# A minibinder for a bacterial nucleotidyl transferase domain

A phenylalanine, with a second right beside it, marks a helix of the target, a bacterial polymerase nucleotidyl transferase domain-containing protein. Charged side chains follow along the helix, and a strand and a loop lie nearby.

Target sequence: MGTKHQIFPTKELLDQNRSEIREICRRYAVHSLRLFGSIALGKGHRDSDIDILVRFKRPVGFFHLVRLERELSKLLGVTVDLVTEKSLSPYIRTQVMASSRVLYESA

The starting binder, 88 residues long: QLFKELEDEEFLPEVRKFLRENKFAEEGEEEADDDYAVVLKYGLRNLLKSFNNYIFARKNGASEEVLEFLIEELKRMHSDIKKYIAQR

Predicted starting complex, target first:
């Protein structure tokens, strides 16, 4: 059946993959991931990106971020849009922080 | 100036051509294992997203401070991509 290819970007999808997300985060030196945007607000639809704010344990380059984004997108079967605090424009920063939810946090 | 660097008449068309020729895998399919091409493809997608975010902010009257922030991020991404291409 083709139902597996109709995966919706939901909080349940993230919860179902929590163990694998945790493993990827360890490999990429992630300090924390926070869900924000439409999925965090329960307003996502089939074509919604999963918006994630990432904080790393150490400074990383642009392509470190790109590789992490690719790995999470492959895992979840939906588009993941990673942003860092540095790349988060002042235009939306307050809204993002107020509406975000923790997905992962290292000990 | 950023626009001259990003508006090199050949750069954006070449980015779009590259993405067209190196299509993302269809739903449920695995991407190719060529790390260089795949990583470059994702990096260029991120550059285009950031450029579109800048255009959106400008059209919606964002302040000069916000626009300068977005331009500096674009310059950084552009520089990193050029370095990555040069390393091949």

Every structure and binding effect here is computed, not measured. Each step alters the reference, meaning the best design so far, and its changes carry forward only if the variant replaces that reference.

## 1. V39D

Scoring V39D suggests far better binding to the target. The starting binder has no reliable placement, whereas the new aspartate, in binder helix 2, rests against target F63 and R67 and forms a salt bridge with R67. A carboxylate beside an arginine plausibly helps fix the binder's orientation. This variant becomes the reference.

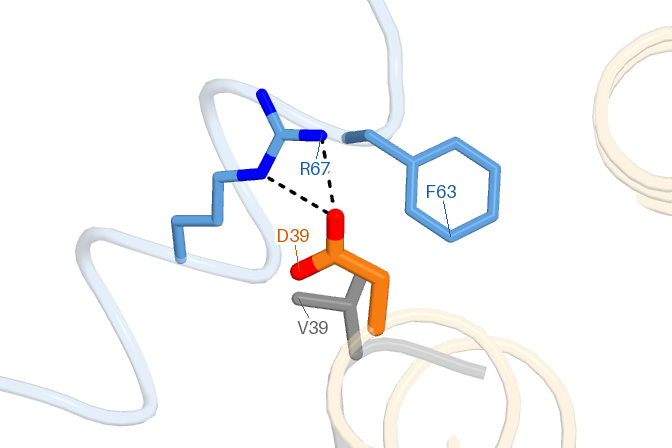
Binder V39D with target F63 and R67, showing the old side chain in gray, the new one in orange and target residues in blue. These views use one predicted model apiece and draw its polar contacts as dashes; a bond that most other predictions lack is treated as absent in the text.

## 2. G43I and I81V

The binder bearing G43I and I81V is predicted to fall far short of the reference. Binder G43 only grazes target F62, F63 and V66, while I81, in helix 3, lies against both phenylalanines. The variant cannot be placed with confidence. Isoleucine may crowd a tight spot, or valine may leave a hydrophobic gap; the step cannot separate these effects.

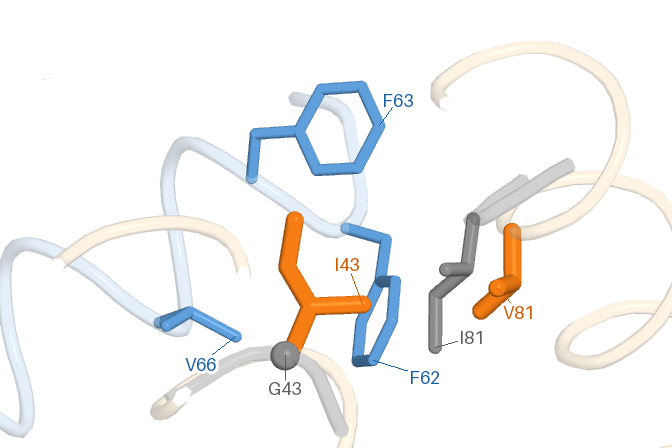
G43I and I81V with target F62, F63 and V66.

## 3. D80G

The D80G variant has been scored against the reference, and its predicted binding is worse. Binder D80, in helix 3, leans on target F62, while glycine merely brushes F63. Losing the side chain probably costs packing, and glycine may also loosen the helix.

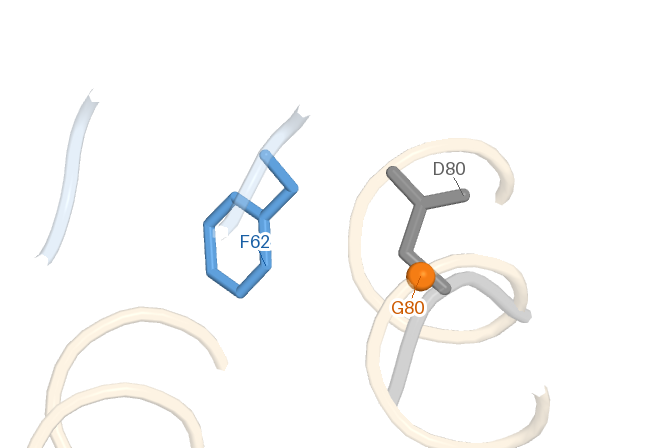
D80G with target F62.

## 4. K49H and E65T

Relative to the reference, the variant with K49H and E65T is predicted to bind far worse. Binder K49, in helix 2, forms a salt bridge with the target's strand residue D81, while binder E65 has no lasting contact. No dependable pose remains. The shorter, mostly neutral histidine is the likelier cause, though it is not tested alone.

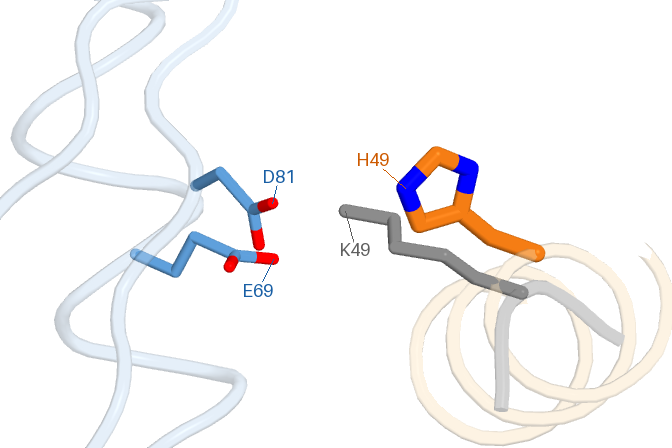
K49H with target E69 and D81.

## 5. D39V and K49H

The complex carrying D39V and K49H is predicted to be far weaker than the reference. The changes remove the charges that pair with target R67 and D81, and the binder's placement becomes uncertain. Valine at 39 restores the starting residue, so this result says little about histidine itself.

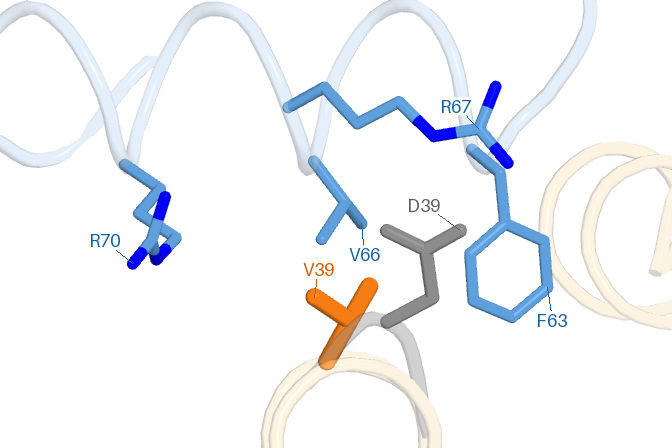
D39V, laid onto the earlier design's pose, with target F63, V66, R67 and R70.

## 6. D39L and F69P

Scoring D39L with F69P suggests essentially unchanged binding. Leucine gives up the salt bridge to target R67 and lies along R67 and R70. Proline, in helix 3, loses the contact that binder F69 makes with target K86 through P90. The pose shifts and binder D35 pairs with target R70, which may offset the losses. A charge at 39 therefore seems dispensable in this combination. The reference stays.

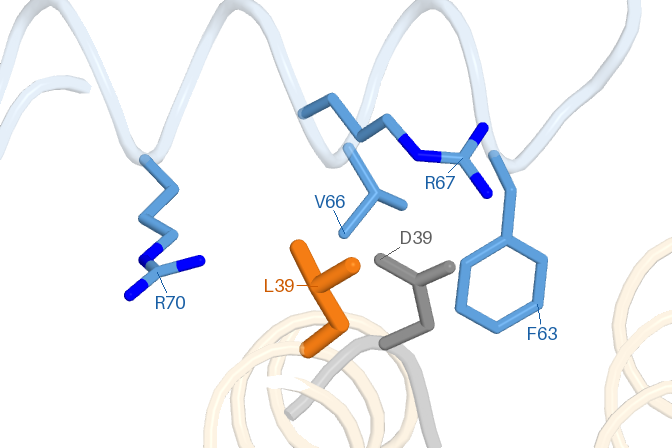
D39L with target F63, V66, R67 and R70.

## 7. M77Y

The binder bearing M77Y is expected to underperform the reference by a wide margin. Both side chains at this helix 3 position meet target F62, and tyrosine adds a hydrogen bond to target S87. The contacts do not explain the loss.

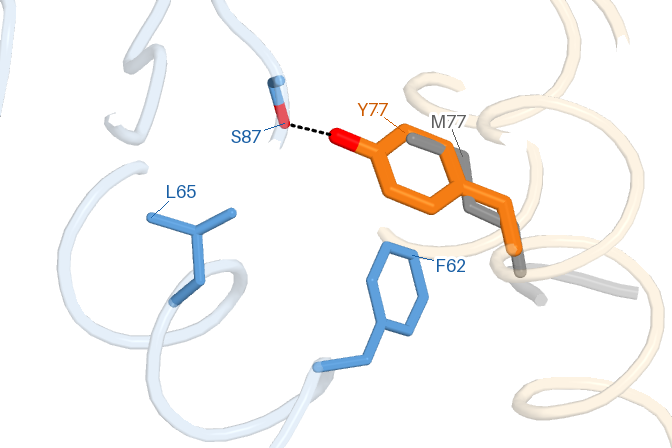
M77Y with target F62, L65 and S87.

## 8. M77G

Compared with the reference, the M77G variant is judged far worse in predicted binding. Glycine removes the side chain covering target F62, and the model no longer settles on a pose. Lost hydrophobic contact and a more flexible helix could both contribute.

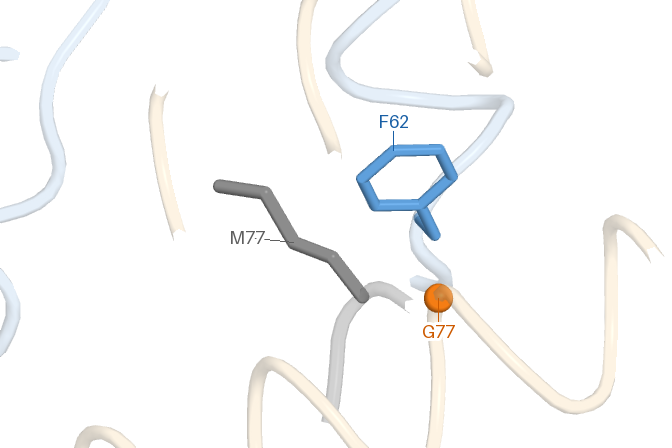
M77G with target F62.

## 9. F69Y

Relative to the reference, F69Y is expected to bind worse. Tyrosine keeps contact with target K86 through S89 and hydrogen-bonds to the K86 backbone, but the pose shifts and target P90 is left behind. Accommodating the hydroxyl may cost more than the bond returns. Lost packing alone is a doubtful explanation, since step 6 tolerates proline here alongside D39L.

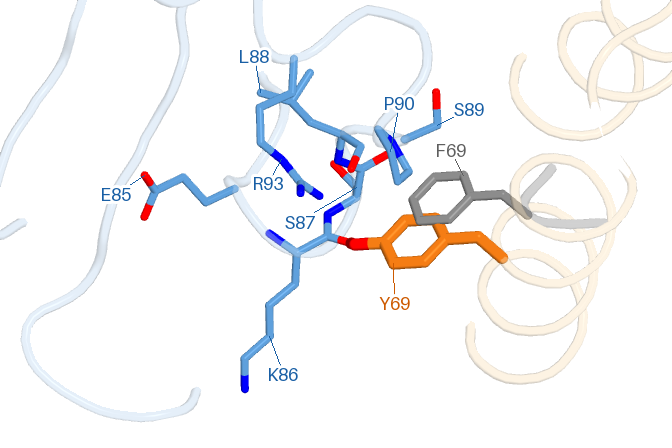
F69Y with target residues E85 through P90 and R93.

## 10. K49M

The K49M complex is modelled as far less tight than the reference. Methionine has roughly the reach of lysine but no charge to pair with target D81, and the binder loses its defined placement. This isolated change points to the positive charge as important, consistent with both variants containing K49H.

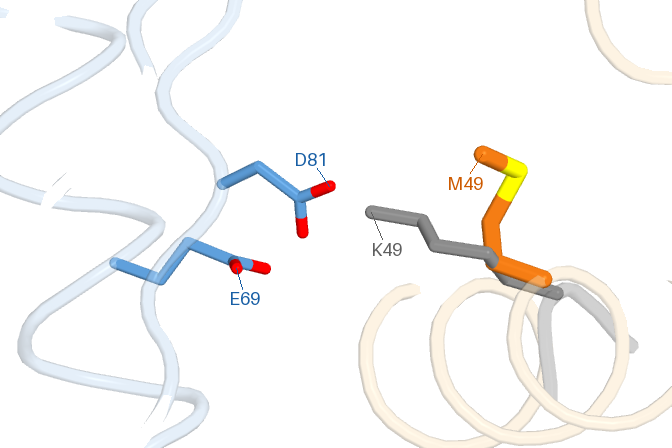
K49M with target E69 and D81.

## 11. Y42L

Scoring Y42L suggests far poorer binding. Binder Y42, in helix 2, lies against target R70; with leucine, no credible pose emerges. Leucine may have an unsuitable shape for this surface, though without a pose that remains a guess.

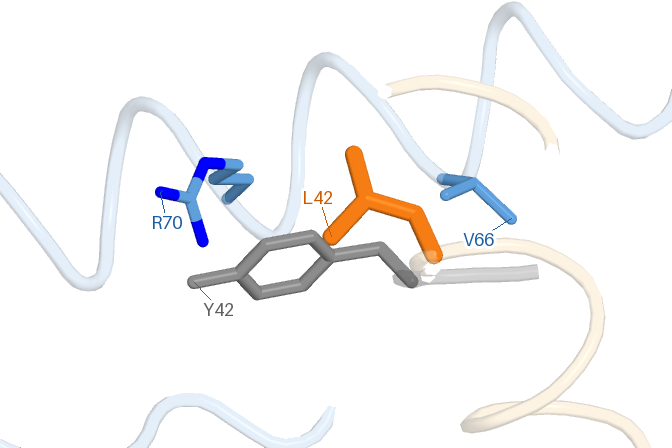
Y42L with target V66 and R70.

## 12. Y42I and Y84H

The binder bearing Y42I and Y84H is predicted to outperform the reference. Where tyrosine 42 meets only target R70, isoleucine nestles against V66, E69 and R70. Histidine 84, in helix 3, keeps the old contact with target F63.

The pose shifts: binder D35 gains packing and a salt bridge with target R70, binder D39 leaves target R67 and gains V66, and the binder's own V66 parts from target Y91. Isoleucine, which branches closer to the backbone than leucine, may seat the helix better, but neither change can be credited alone. Both enter the reference.

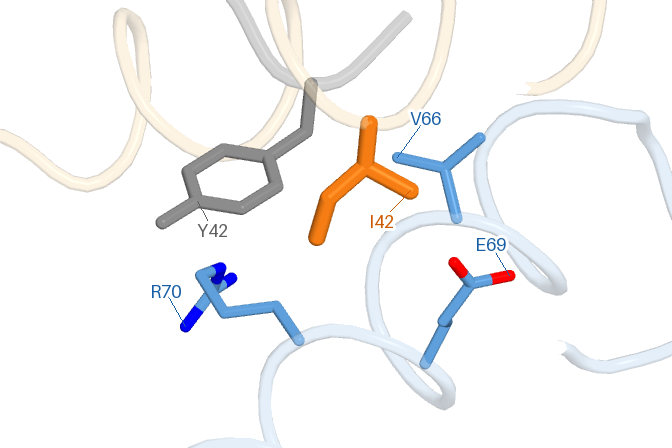
Y42I with target V66, E69 and R70.

## 13. D80M

Set against the reference, the D80M variant has far worse predicted binding. Binder D80 now touches both target F62 and F63, and replacing it leaves no convincing pose. Methionine might seem a natural partner for aromatic rings, but together with D80G this result suggests a need for a short, perhaps polar, side chain.

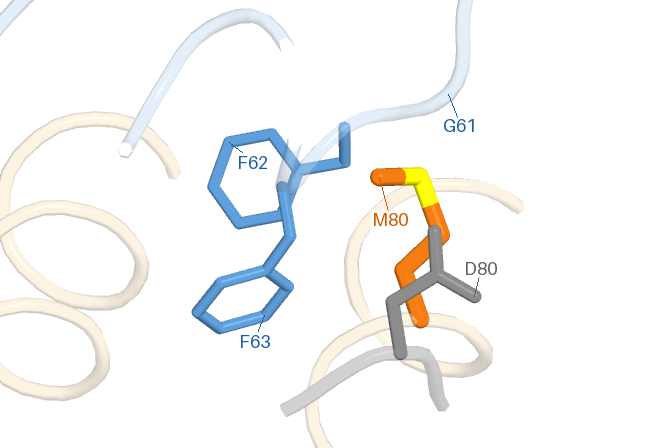
D80M, laid onto the earlier design's pose, with target G61, F62 and F63.

## 14. N46K

Relative to the reference, N46K is predicted to bind better. Binder N46, in helix 2, touches target F62 and hydrogen-bonds to target E69. Lysine keeps the F62 contact, forms salt bridges with target E69 and D81, and hydrogen-bonds to the backbone of target L82. Its long, positively tipped chain seems well suited to the acidic patch between helix and strand. Although binder D80 loses touch with target F63, this variant becomes the reference.

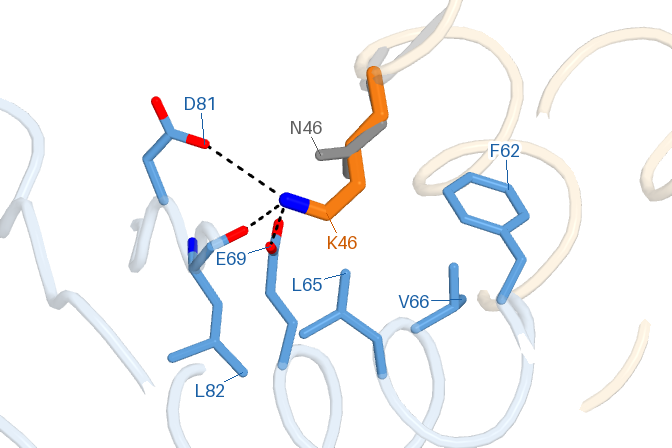
N46K with target F62, L65, V66, E69, D81 and L82.

## 15. G43A

The G43A complex is expected to be about as tight as the reference. Glycine skims target F62 and V66, whereas alanine sits against F62 and F63. There appears to be room for a methyl group, but no clear reward for adding it, so glycine stays.

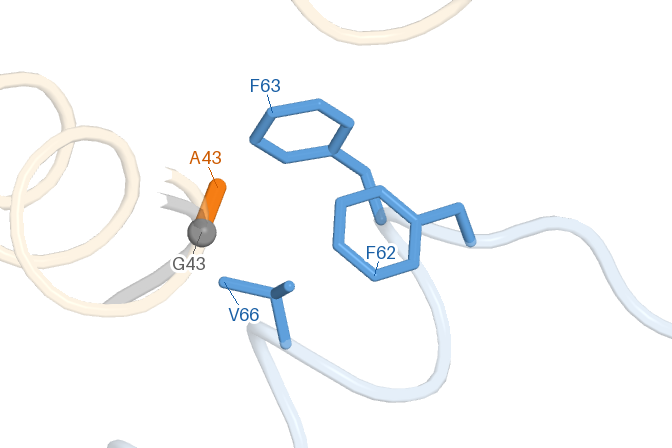
G43A with target F62, F63 and V66.

## 16. I42V

Scoring I42V suggests poorer binding. Valine keeps target V66 but no longer reaches E69 or R70. Binder D39 loses its packing with target V66 and R70 and regains a salt bridge to R67, while binder K46 and K49 add packing with target E69 and D81, respectively. Isoleucine's extra carbon apparently matters more than these gains.

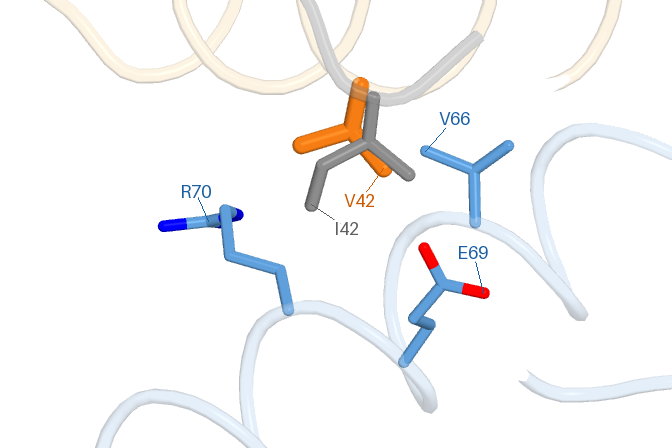
I42V with target V66, E69 and R70.

## 17. S50A and N53L

The binder bearing S50A and N53L is predicted to perform like the reference. Neither helix 2 position holds a steady contact with the target before or after, which probably explains why greater hydrophobicity makes little difference. Neither change is kept.

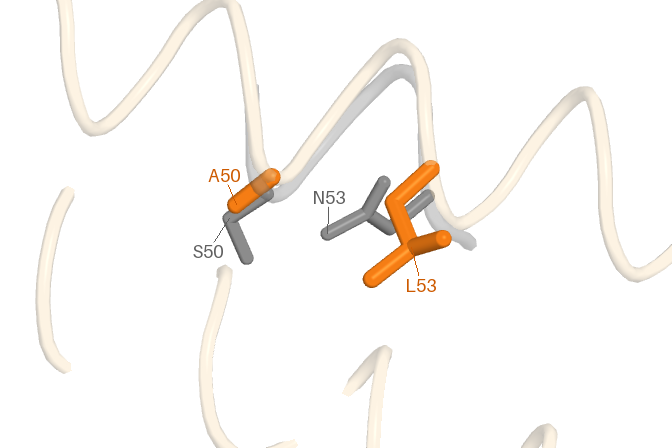
S50A and N53L, with no target residue close enough to draw.

## 18. L74V and M77Y

The variant with L74V and M77Y is judged about equivalent to the reference in predicted binding. Binder position 74 makes no persistent target contact with either residue. Tyrosine 77 again keeps the contact with target F62 and adds a hydrogen bond to S87, and binder E73 now bonds to S87 too. The large penalty of step 7 is absent. The smaller valine may make room, or the changes adopted since then may be responsible. The reference stays.

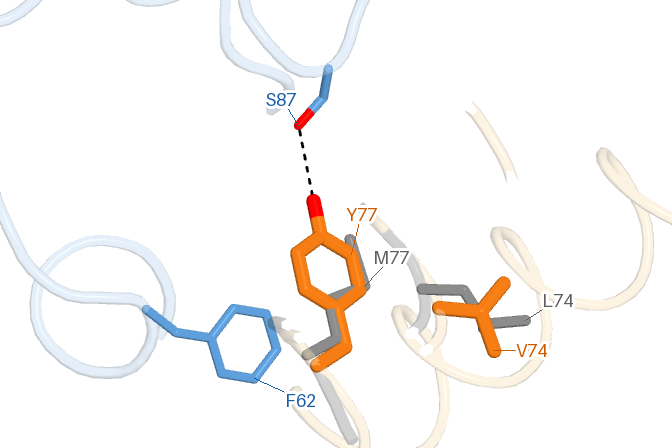
M77Y and L74V with target F62 and S87.

## 19. D39W

Relative to the reference, D39W is expected to bind far worse. Binder D39 now sits against target F63, V66 and R70 and forms a salt bridge with R70. With tryptophan, the model finds no secure placement. Since leucine is tolerated in step 6, bulk may matter here as well as the lost charge.

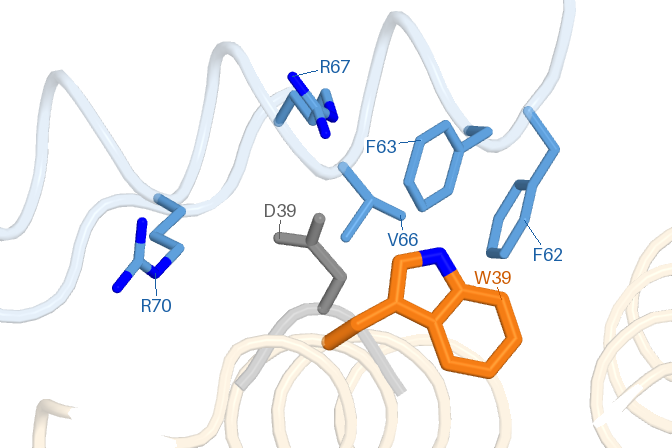
D39W with target F62, F63, V66, R67 and R70.

## The final design

The best design comes from step 14 and carries V39D, Y42I, N46K and Y84H. It is predicted to bind far better than the start, with a confidently modelled interface.

Final sequence: QLFKELEDEEFLPEVRKFLRENKFAEEGEEEADDDYAVDLKIGLRKLLKSFNNYIFARKNGASEEVLEFLIEELKRMHSDIKKHIAQR

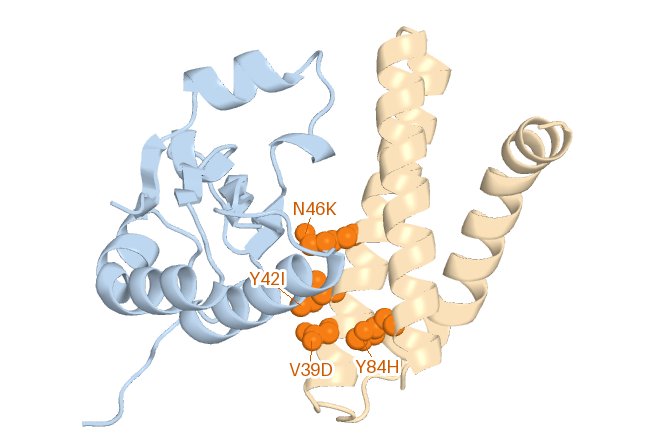
The final complex, with the target in pale blue, the binder in pale orange and side chains that differ from the start as orange spheres.

## What this target wants

The predictions favor a binder that surrounds target F62 and F63 and matches the charges around them. Helix 3 covers the rings with M77, D80, I81 and H84, and meets target S87 through S89 with F69 and E73. Position 77 needs a substantial side chain, with methionine safer than tyrosine. Position 80 does better with aspartate than glycine or methionine, and 69 with phenylalanine than tyrosine.

On helix 2, the models favor lysines at 46 and 49 facing the acidic patch of target E69 and D81, where binder R45 also pairs with E69. Aspartates at 35 and 39 complement target R70, with binder V38 packed alongside. Isoleucine at 42 spans target V66, E69 and R70, and glycine or alanine suits 43.

The predictions argue against removing the charge at 49, using valine or tryptophan at 39, using leucine or valine at 42, and combining isoleucine at 43 with valine at 81. They also caution against valuing a new hydrogen bond for its own sake, since those added by tyrosines at 69 and 77 bring no expected gain in binding.